Target, an archaeal CRM domain-containing protein: MLQQKEIQLGKKGITPEFIKDIENRLEKHRNITLKVGVLKSIRPEGKADVKKYADELVEKLGEKYTVKTLGFSIFLRKWRKARVPKE

Starting binder, a 123-residue nanobody (VHH): QVQLVESGGGVVQPGRSLRLSCAASGFTGSIPEMGWYRQAPGKQRELVASIKTFTGETNYADSVKGRFTISRDNSKNTMYLQMNSLKPEDTAVYYCARLVYLSAIYSRFETYWGQGTQVTVSS

Predicted starting complex, target first:
């Protein structure tokens, strides 16, 4: 049984290294959901801050990824088929 | 208004090199990815090379790995494709493209395309 992978988003924020770590984990572990816990110190506005981080993650990860928020966590999944722009 | 303009295409012999340029203007907002695509007659447009703007990570089609290099010059808002060891199979119209992030609500992205530049590799 595979355990759900989890990482934390903290005071350093969404850095290139953070994005690369997410990409690598979702490539290595096919068909999983990655849980991103948002540390209390970076969400003074609660769920509104979590939504802003989720939006930034989608922007930086790209159209191959989907995001959901639940409580103070962000759940990420990668699609297997890249979306190809119309010709 | 947004514009992407490719240049540097032409007719060359096999084994030679070309450098394509893509000058961008009028873009506002976030551009998470940009790249080069190509389309040969009767074929579907295919990815050649791309670069993710936040991480700097590049991706190449298997058929061009080791021969083509994507790069950019942010000060000139220009993207490049260095094409070495050209083969007849590389003959195509080459398009630069930018992926624009439009809306967080629906995770909407839109791709903007240049007009294309012809590359012909023949004896």
């Amino acid at each position: 049984m595979l355990q759900q992978k989890e990482i934390q988003l903290g005071k350093k924020g969404i850095t290139p290294e953070f994005i690369k770590d997410i990409e690598n984990r979702l490539e290595k572990h096919r068909n999983i959901t990655l849980k991103v816990g948002v540390l209390k110190s970076i969400r003074p506005e609660g769920k509104a801050d979590v939504k802003k981080y989720a939006d930034e993650l989608v922007e930086k990860l790209g159209e191959k990824y989907t995001v959901k928020t639940l409580g103070f966590s962000i759940f990420l999944r990668k699609w297997r088929k890249a979306r190809v722009p119309k010709e | 208004q947004v514009q992407l303009v490719e240049s540097g295409g032409g007719v060359v012999q096999p084994g030679r090199s070309l450098r394509l340029s893509c000058a961008a203007s009028g873009f506002t907002g976030s551009i998470p990815e940009m790249g080069w695509y190509r389309q040969a007659p009767g074929k579907q447009r295919e990815l050649v090379a791309s670069i993710k703007t936040f991480t700097g990570e590049t991706n190449y089609a298997d058929s061009v790995k080791g021969r083509f290099t994507i790069s950019r010059d942010n000060s000139k808002n220009t993207m490049y494709l260095q094409m070495n060891s050209l083969k007849p199979e590389d003959t195509a119209v080459y398009y630069c493209a930018r992926l624009v992030y439009l809306s967080a609500i629906y995770s909407r992205f839109e791709t903007y395309w240049g007009q294309g530049t012809q590359v012909t590799v023949s004896s």

Residues are numbered sequentially along each chain, not by an antibody scheme. The site spans two helical stretches of the target, Pro16 to Asn24 and Lys51 to Leu61, with adjoining loops and a strand carrying Val67. The binder's CDR2 loop mainly faces the first stretch, while CDR1 and CDR3 face the second.

All structures and shifts in binding are computed, and none has been checked by experiment. Each candidate is made from and compared with the template, the best design so far.

## Candidate 1

The mutations are p.Pro32Leu in CDR1 and p.Thr55Ile in CDR2. Pro32 grazes target Glu59, and Thr55 rests against target Pro16, Ile19 and Lys20. The pair is predicted to weaken binding. No reliable complex emerges, so neither the new contacts nor the responsible mutation can be identified.

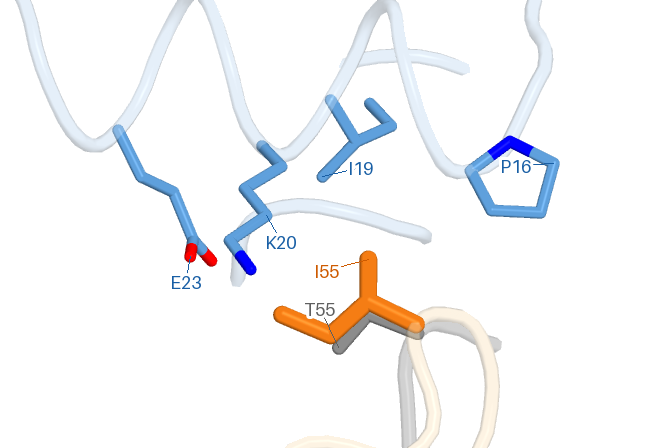
Mutation p.Thr55Ile (old side chain gray, new orange) with target Pro16, Ile19, Lys20 and Glu23 (blue). The close-ups each come from a single predicted structure, whose polar contacts are dashed; only those that persist from model to model count as bonds in the text.

## Candidate 2

In CDR3, p.Ala104Leu enlarges a residue lying against target Asp55. Predicted binding is essentially unchanged, and the template stays. Leucine meets the same aspartate while binder Tyr101 gains contact with target Val58, suggesting that extra bulk is tolerated but adds little.

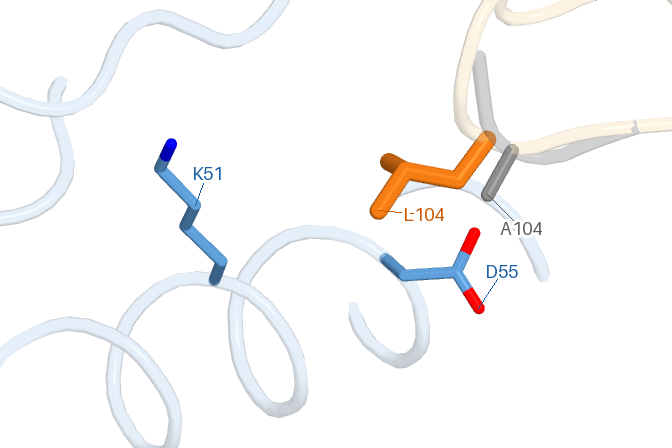
Mutation p.Ala104Leu with target Lys51 and Asp55.

## Candidate 3

This candidate combines p.Glu57Arg in CDR2 with p.Ser107Gln in CDR3. Glu57 sits near the similarly charged target Glu23, and Ser107 brushes target Val58. Together the mutations are expected to help, and both enter the template.

Arg57 forms a salt bridge with target Glu23, hydrogen-bonds to Asn24 and lies along Lys20. Gln107 settles against target Val58, and binder Lys52 gains a hydrogen bond to the target's Leu61 backbone. Turning repulsion into attraction is a plausible cause, though this candidate cannot separate the mutations.

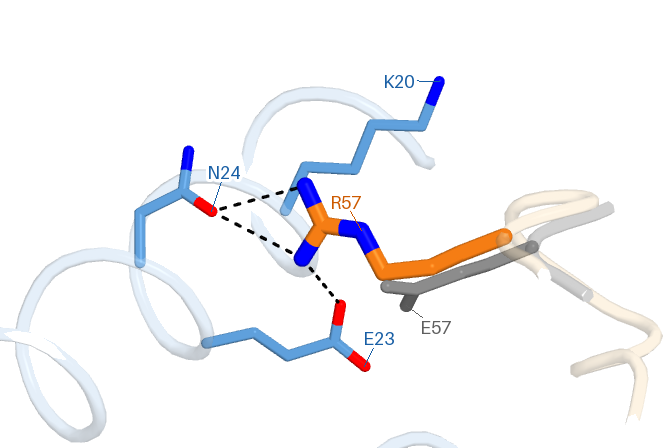
Mutation p.Glu57Arg with target Lys20, Glu23 and Asn24.

## Candidate 4

With p.Gln107Gly, the binder gives up a side chain resting on target Val58. Little change in binding is expected, and Gln107 is retained. Glycine hardly reaches Val58, and binder Ser30 loses its packing against target Glu59. The glutamine thus seems dispensable, which points to Arg57 as the source of the preceding gain.

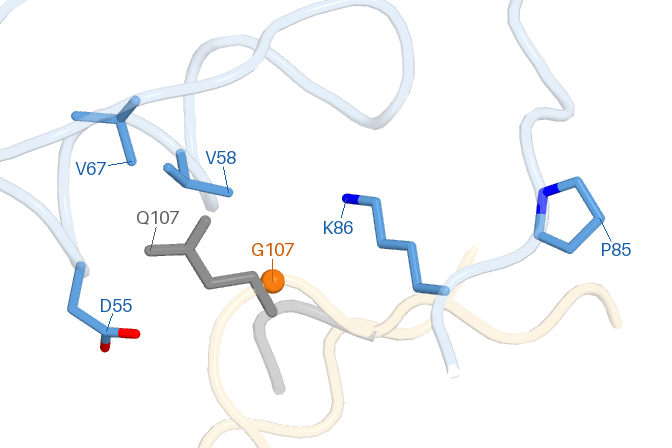
Mutation p.Gln107Gly with target Asp55, Val58, Val67, Pro85 and Lys86.

## Candidate 5

Mutation p.Arg57Pro replaces the arginine engaging target Lys20, Glu23 and Asn24. It is predicted to weaken binding sharply. Proline only skims Lys20, binder Lys52 loses its bond to target Leu61, and binder Phe54 leaves target Ile14. Besides removing the charge, proline may distort CDR2.

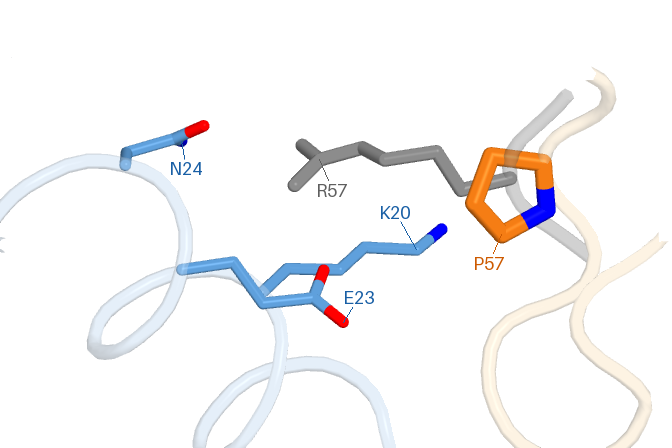
Mutation p.Arg57Pro with target Lys20, Glu23 and Asn24.

## Candidate 6

Here p.Thr55Val swaps a hydroxyl for a methyl group in the residue touching target Pro16, Ile19 and Lys20. The swap is expected to hurt. Valine keeps the same partners, so the contacts do not explain the loss.

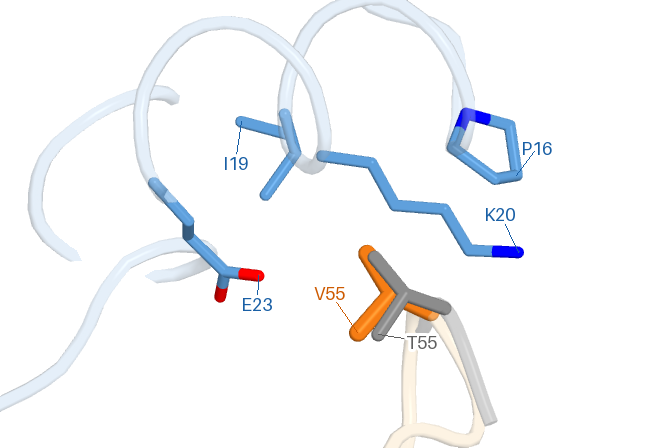
Mutation p.Thr55Val with target Pro16, Ile19, Lys20 and Glu23.

## Candidate 7

The reversion p.Arg57Glu accompanies p.Tyr106Asn in CDR3. Arg57 contacts target Lys20, Glu23 and Asn24, while Tyr106 leans on target Glu87. The combination is predicted to weaken binding.

Glu57 again faces the negative charge of target Glu23, and Asn106 has no stable partner. Binder Gln107 gains a hydrogen bond to the target's Val67 backbone as Lys52 loses its bond to target Leu61. Renewed repulsion probably contributes, but so may the missing tyrosine.

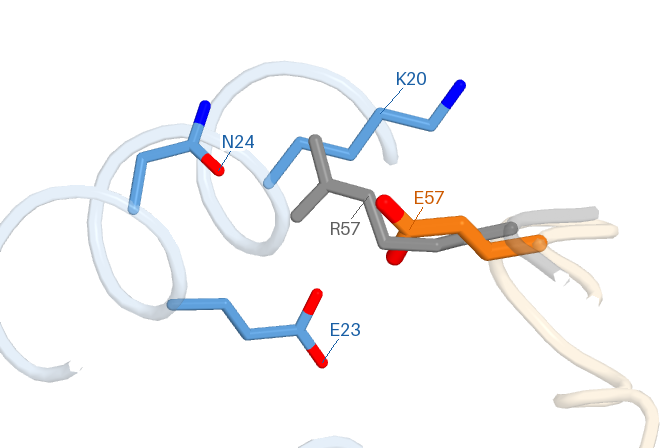
Mutation p.Arg57Glu with target Lys20, Glu23 and Asn24.

## Candidate 8

Both p.Phe54Arg and p.Arg57Tyr alter CDR2. Phe54 nestles among target Ile14, Thr15, Pro16, Ile19 and Lys60, and Arg57 pairs with target Glu23. These mutations are expected to hurt severely. The binder cannot be placed with confidence, possibly because nonpolar packing and a salt bridge are removed together.

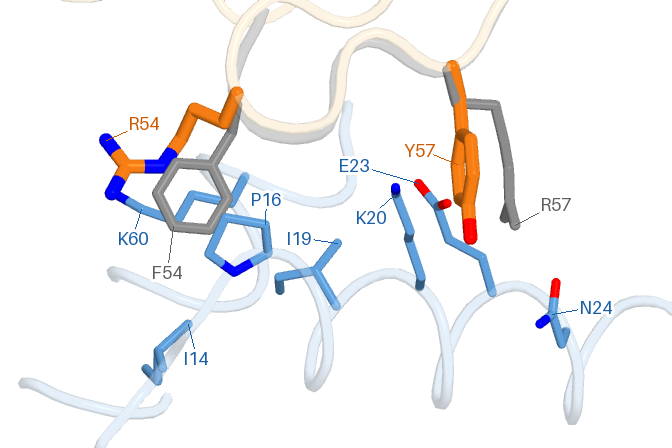
Mutations p.Phe54Arg and p.Arg57Tyr, laid onto the template's pose, with target Ile14, Pro16, Ile19, Lys20, Glu23, Asn24 and Lys60.

## Candidate 9

In CDR3, p.Tyr101Arg replaces a ring lying against target Glu59. This is predicted to weaken binding. Arg101 forms a salt bridge and a backbone hydrogen bond with target Asp55 and touches Val58. Binder Gln107 bonds to the target's Val67 backbone, but binder Ala104 loses Asp55. The new bonds may not repay the lost packing and the cost of shielding a charge from water.

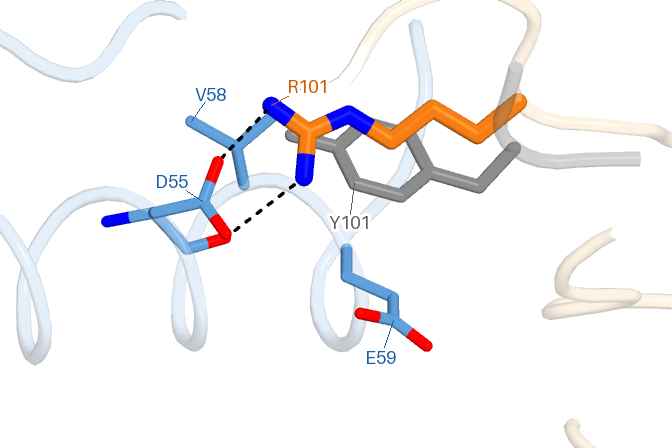
Mutation p.Tyr101Arg with target Asp55, Val58 and Glu59.

## Candidate 10

Mutation p.Tyr101Leu puts an aliphatic side chain in place of the same ring at target Glu59. It is predicted to strengthen binding and joins the template. Leucine keeps the Glu59 contact, and binder Gln107 bonds to the target's Val67 backbone, while Lys52 releases target Leu61. Because the Val67 bond also appears with arginine, a better fit of the compact, nonpolar side chain is the likelier explanation.

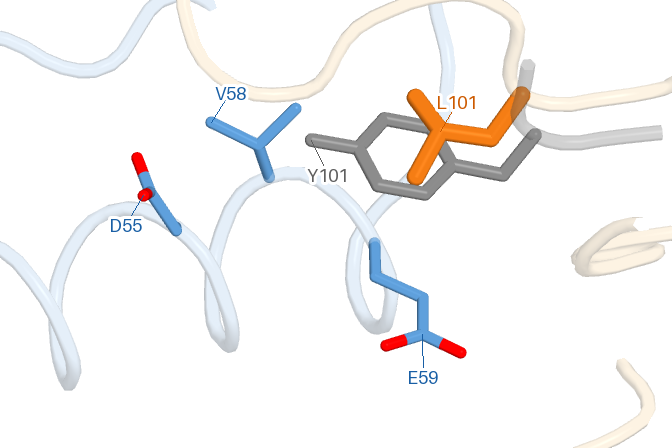
Mutation p.Tyr101Leu with target Asp55, Val58 and Glu59.

## Candidate 11

With p.Arg57Lys, a different positive residue faces target Lys20, Glu23 and Asn24. The exchange is expected to hurt. Lysine makes only glancing contact with Glu23 and Asn24. Charge alone seems insufficient without arginine's reach and its broad, hydrogen-bonding guanidinium group.

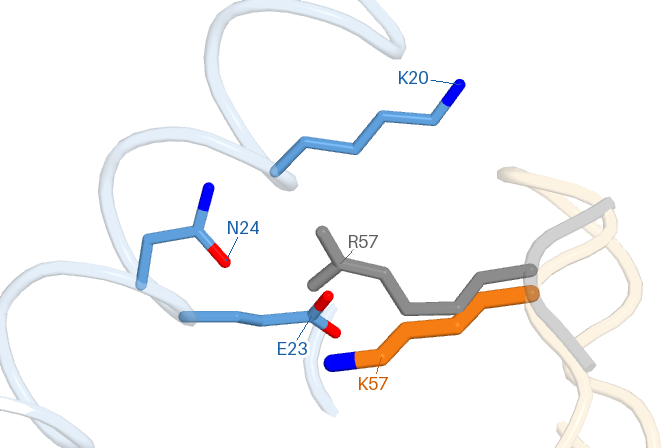
Mutation p.Arg57Lys with target Lys20, Glu23 and Asn24.

## Candidate 12

This candidate carries p.Arg57Asp and p.Asn59Phe in CDR2. Arg57 bonds to target Glu23 and Asn24, whereas Asn59 just reaches target Lys81. The two are predicted to weaken binding.

Asp57 forms a salt bridge with target Lys20 but lies near Glu23, Phe59 finds no lasting contact, and the binder shifts position. Repulsion may offset the new bridge, although neither mutation is tested alone.

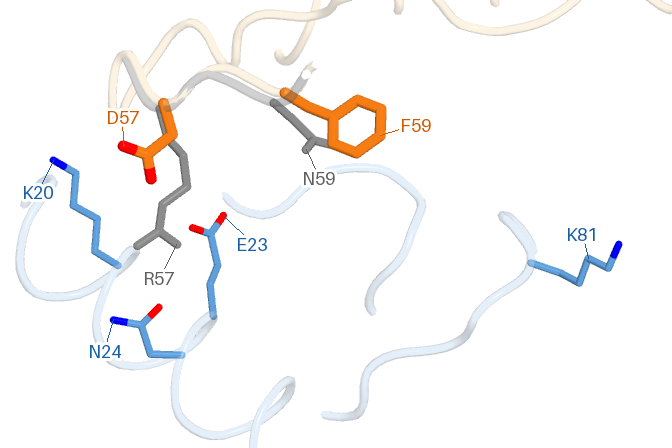
Mutations p.Arg57Asp and p.Asn59Phe with target Lys20, Glu23, Asn24 and Lys81.

## Candidate 13

CDR3 receives p.Ile105Arg and p.Phe109Pro. Ile105 lightly touches target Lys51 and Asp55, and Phe109 covers target Val58, Gly62 and Glu63. The pair is expected to hurt greatly, and no dependable arrangement is found. Lost aromatic packing, a kinked loop or the added charge could each contribute.

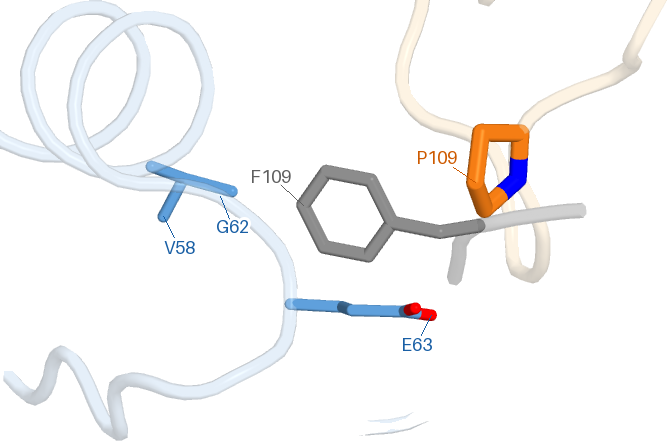
Mutation p.Phe109Pro with target Val58, Gly62 and Glu63.

## Candidate 14

Also in CDR3 are p.Ile105Ser and p.Glu110Tyr. Ile105 grazes target Lys51 and Asp55, while Glu110 has no consistent target partner. Together they are predicted to strengthen binding, and both are carried forward.

Ser105 hydrogen-bonds to target Lys51, binder Lys52 regains the target's Leu61 backbone, and Tyr110 remains without a regular contact. The new bonds may matter, as may removing a negative charge from a loop facing an acidic surface. Neither mutation can be credited alone.

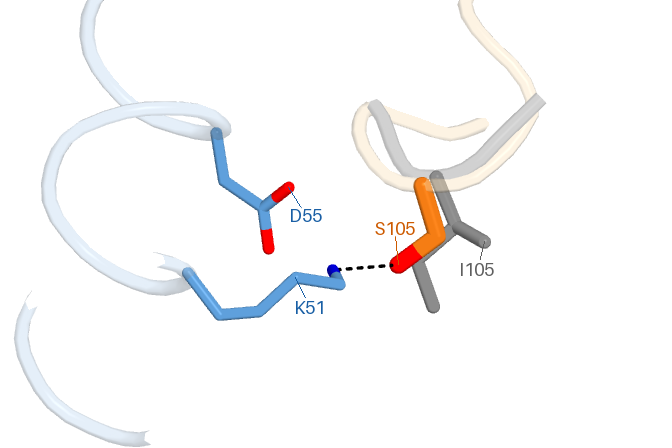
Mutation p.Ile105Ser with target Lys51 and Asp55.

## Candidate 15

On its own, p.Phe54Arg replaces the ring held among target Ile14, Thr15, Pro16, Ile19 and Lys60. It is predicted to weaken binding substantially.

Arg54 turns to a salt bridge with target Glu59. Binder Thr55 loses target Ile19 and Lys20, and Arg57 loses its bond to target Asn24. New contacts from binder Thr111 and Trp113 near target Pro85 do not compensate. The largely nonpolar patch probably needs a hydrophobic partner, which also positions the rest of CDR2.

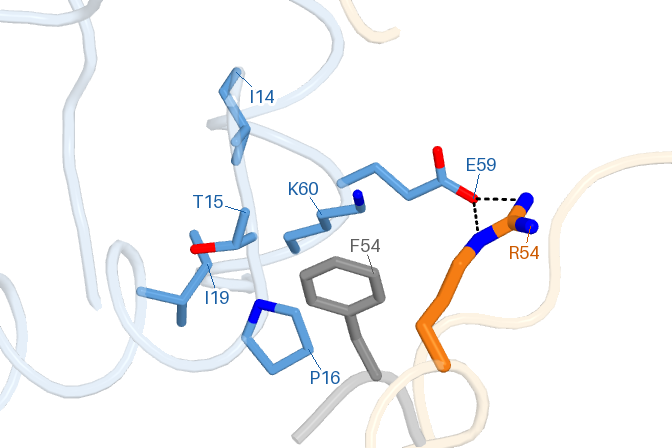
Mutation p.Phe54Arg with target Ile14, Thr15, Pro16, Ile19, Glu59 and Lys60.

## Candidate 16

Mutations p.Arg57Leu and p.Leu101Asp change the residues contacting target Glu23 and Glu59, respectively. They are expected to hurt considerably. No trustworthy complex is obtained, but leucine cannot form a salt bridge and aspartate would plausibly repel Glu59.

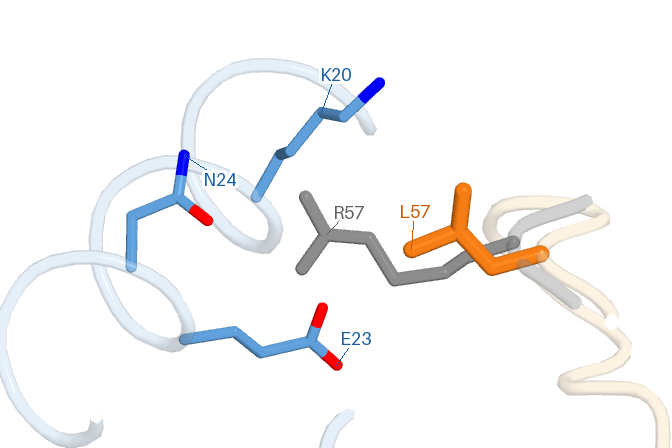
Mutation p.Arg57Leu with target Lys20, Glu23 and Asn24.

## Candidate 17

Here p.Ser30Asp in CDR1 joins p.Arg57Asn. Ser30 hydrogen-bonds to target Glu59, and Arg57 engages target Lys20, Glu23 and Asn24. This pairing is predicted to weaken binding.

Asp30 still touches Glu59 but trades the hydrogen bond for a like charge. Asn57 keeps Lys20 and hydrogen-bonds to Glu23, without the salt bridge. Either change could account for the loss.

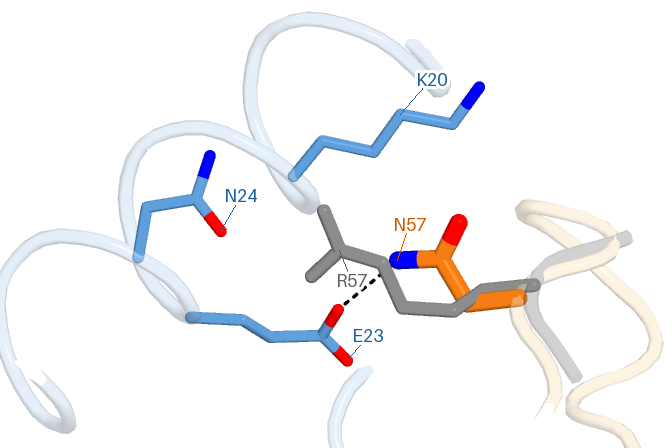
Mutation p.Arg57Asn with target Lys20, Glu23 and Asn24.

## Candidate 18

Mutations p.Phe54Trp and p.Arg57Trp replace the ring on the target's Ile19 patch and the arginine bonded to target Glu23 and Asn24. They are expected to hurt markedly.

Trp54 keeps phenylalanine's partners, while Trp57 lies against target Lys20 and Glu23 without polar bonds. Binder Thr55 loses target Lys20, and binder Thr111 reaches target Pro85. The missing bonds are a likely cause, though crowding by either ring remains possible.

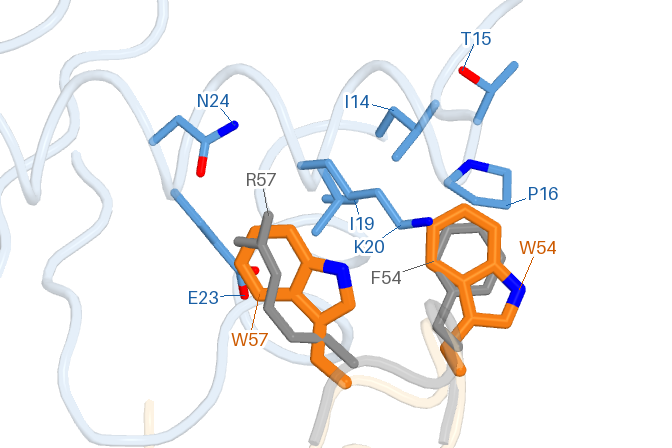
Mutations p.Phe54Trp and p.Arg57Trp with target Ile14, Thr15, Pro16, Ile19, Lys20, Glu23 and Asn24.

## Final design

The best design is candidate 14: QVQLVESGGGVVQPGRSLRLSCAASGFTGSIPEMGWYRQAPGKQRELVASIKTFTGRTNYADSVKGRFTISRDNSKNTMYLQMNSLKPEDTAVYYCARLVLLSASYQRFYTYWGQGTQVTVSS

It carries p.Glu57Arg, p.Tyr101Leu, p.Ile105Ser, p.Ser107Gln and p.Glu110Tyr. Together these are predicted to strengthen binding greatly over the start, and the interface is modelled with confidence.

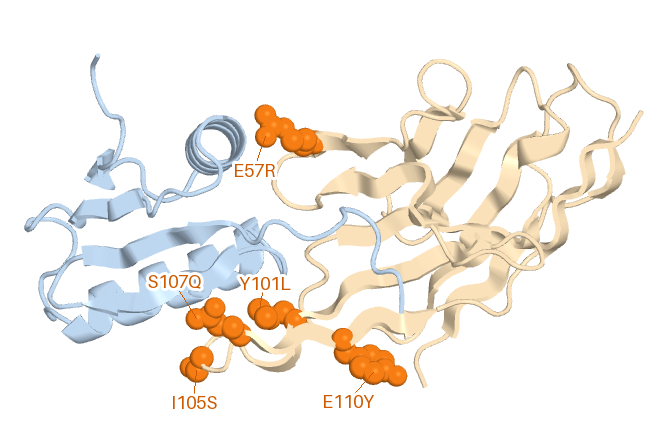
The final complex, with the target pale blue, the binder pale orange and side chains differing from the start as orange spheres.

## What the target wants

In the binder's CDR2, the predictions favor Phe54 on the nonpolar patch around target Pro16 and Ile19, with threonine rather than valine at position 55. Binder Lys52 and Arg57 complement target Glu23. Arg57 also reaches target Asn24, and even lysine does not replace it.

Along the other helix, they favor a compact, nonpolar Leu101 against target Glu59. With less direct evidence, they support small polar residues at binder positions 30 and 105, bonding to target Glu59 and Lys51, and an aromatic Phe109 over target Val58. Binder positions 104 and 107 appear more tolerant.

The predictions disfavor arginine at binder positions 54 and 101, even though it forms salt bridges there. Designs with acidic residues facing target Glu23 or Glu59, or with proline replacing binder Arg57 or Phe109, are also expected to bind more weakly.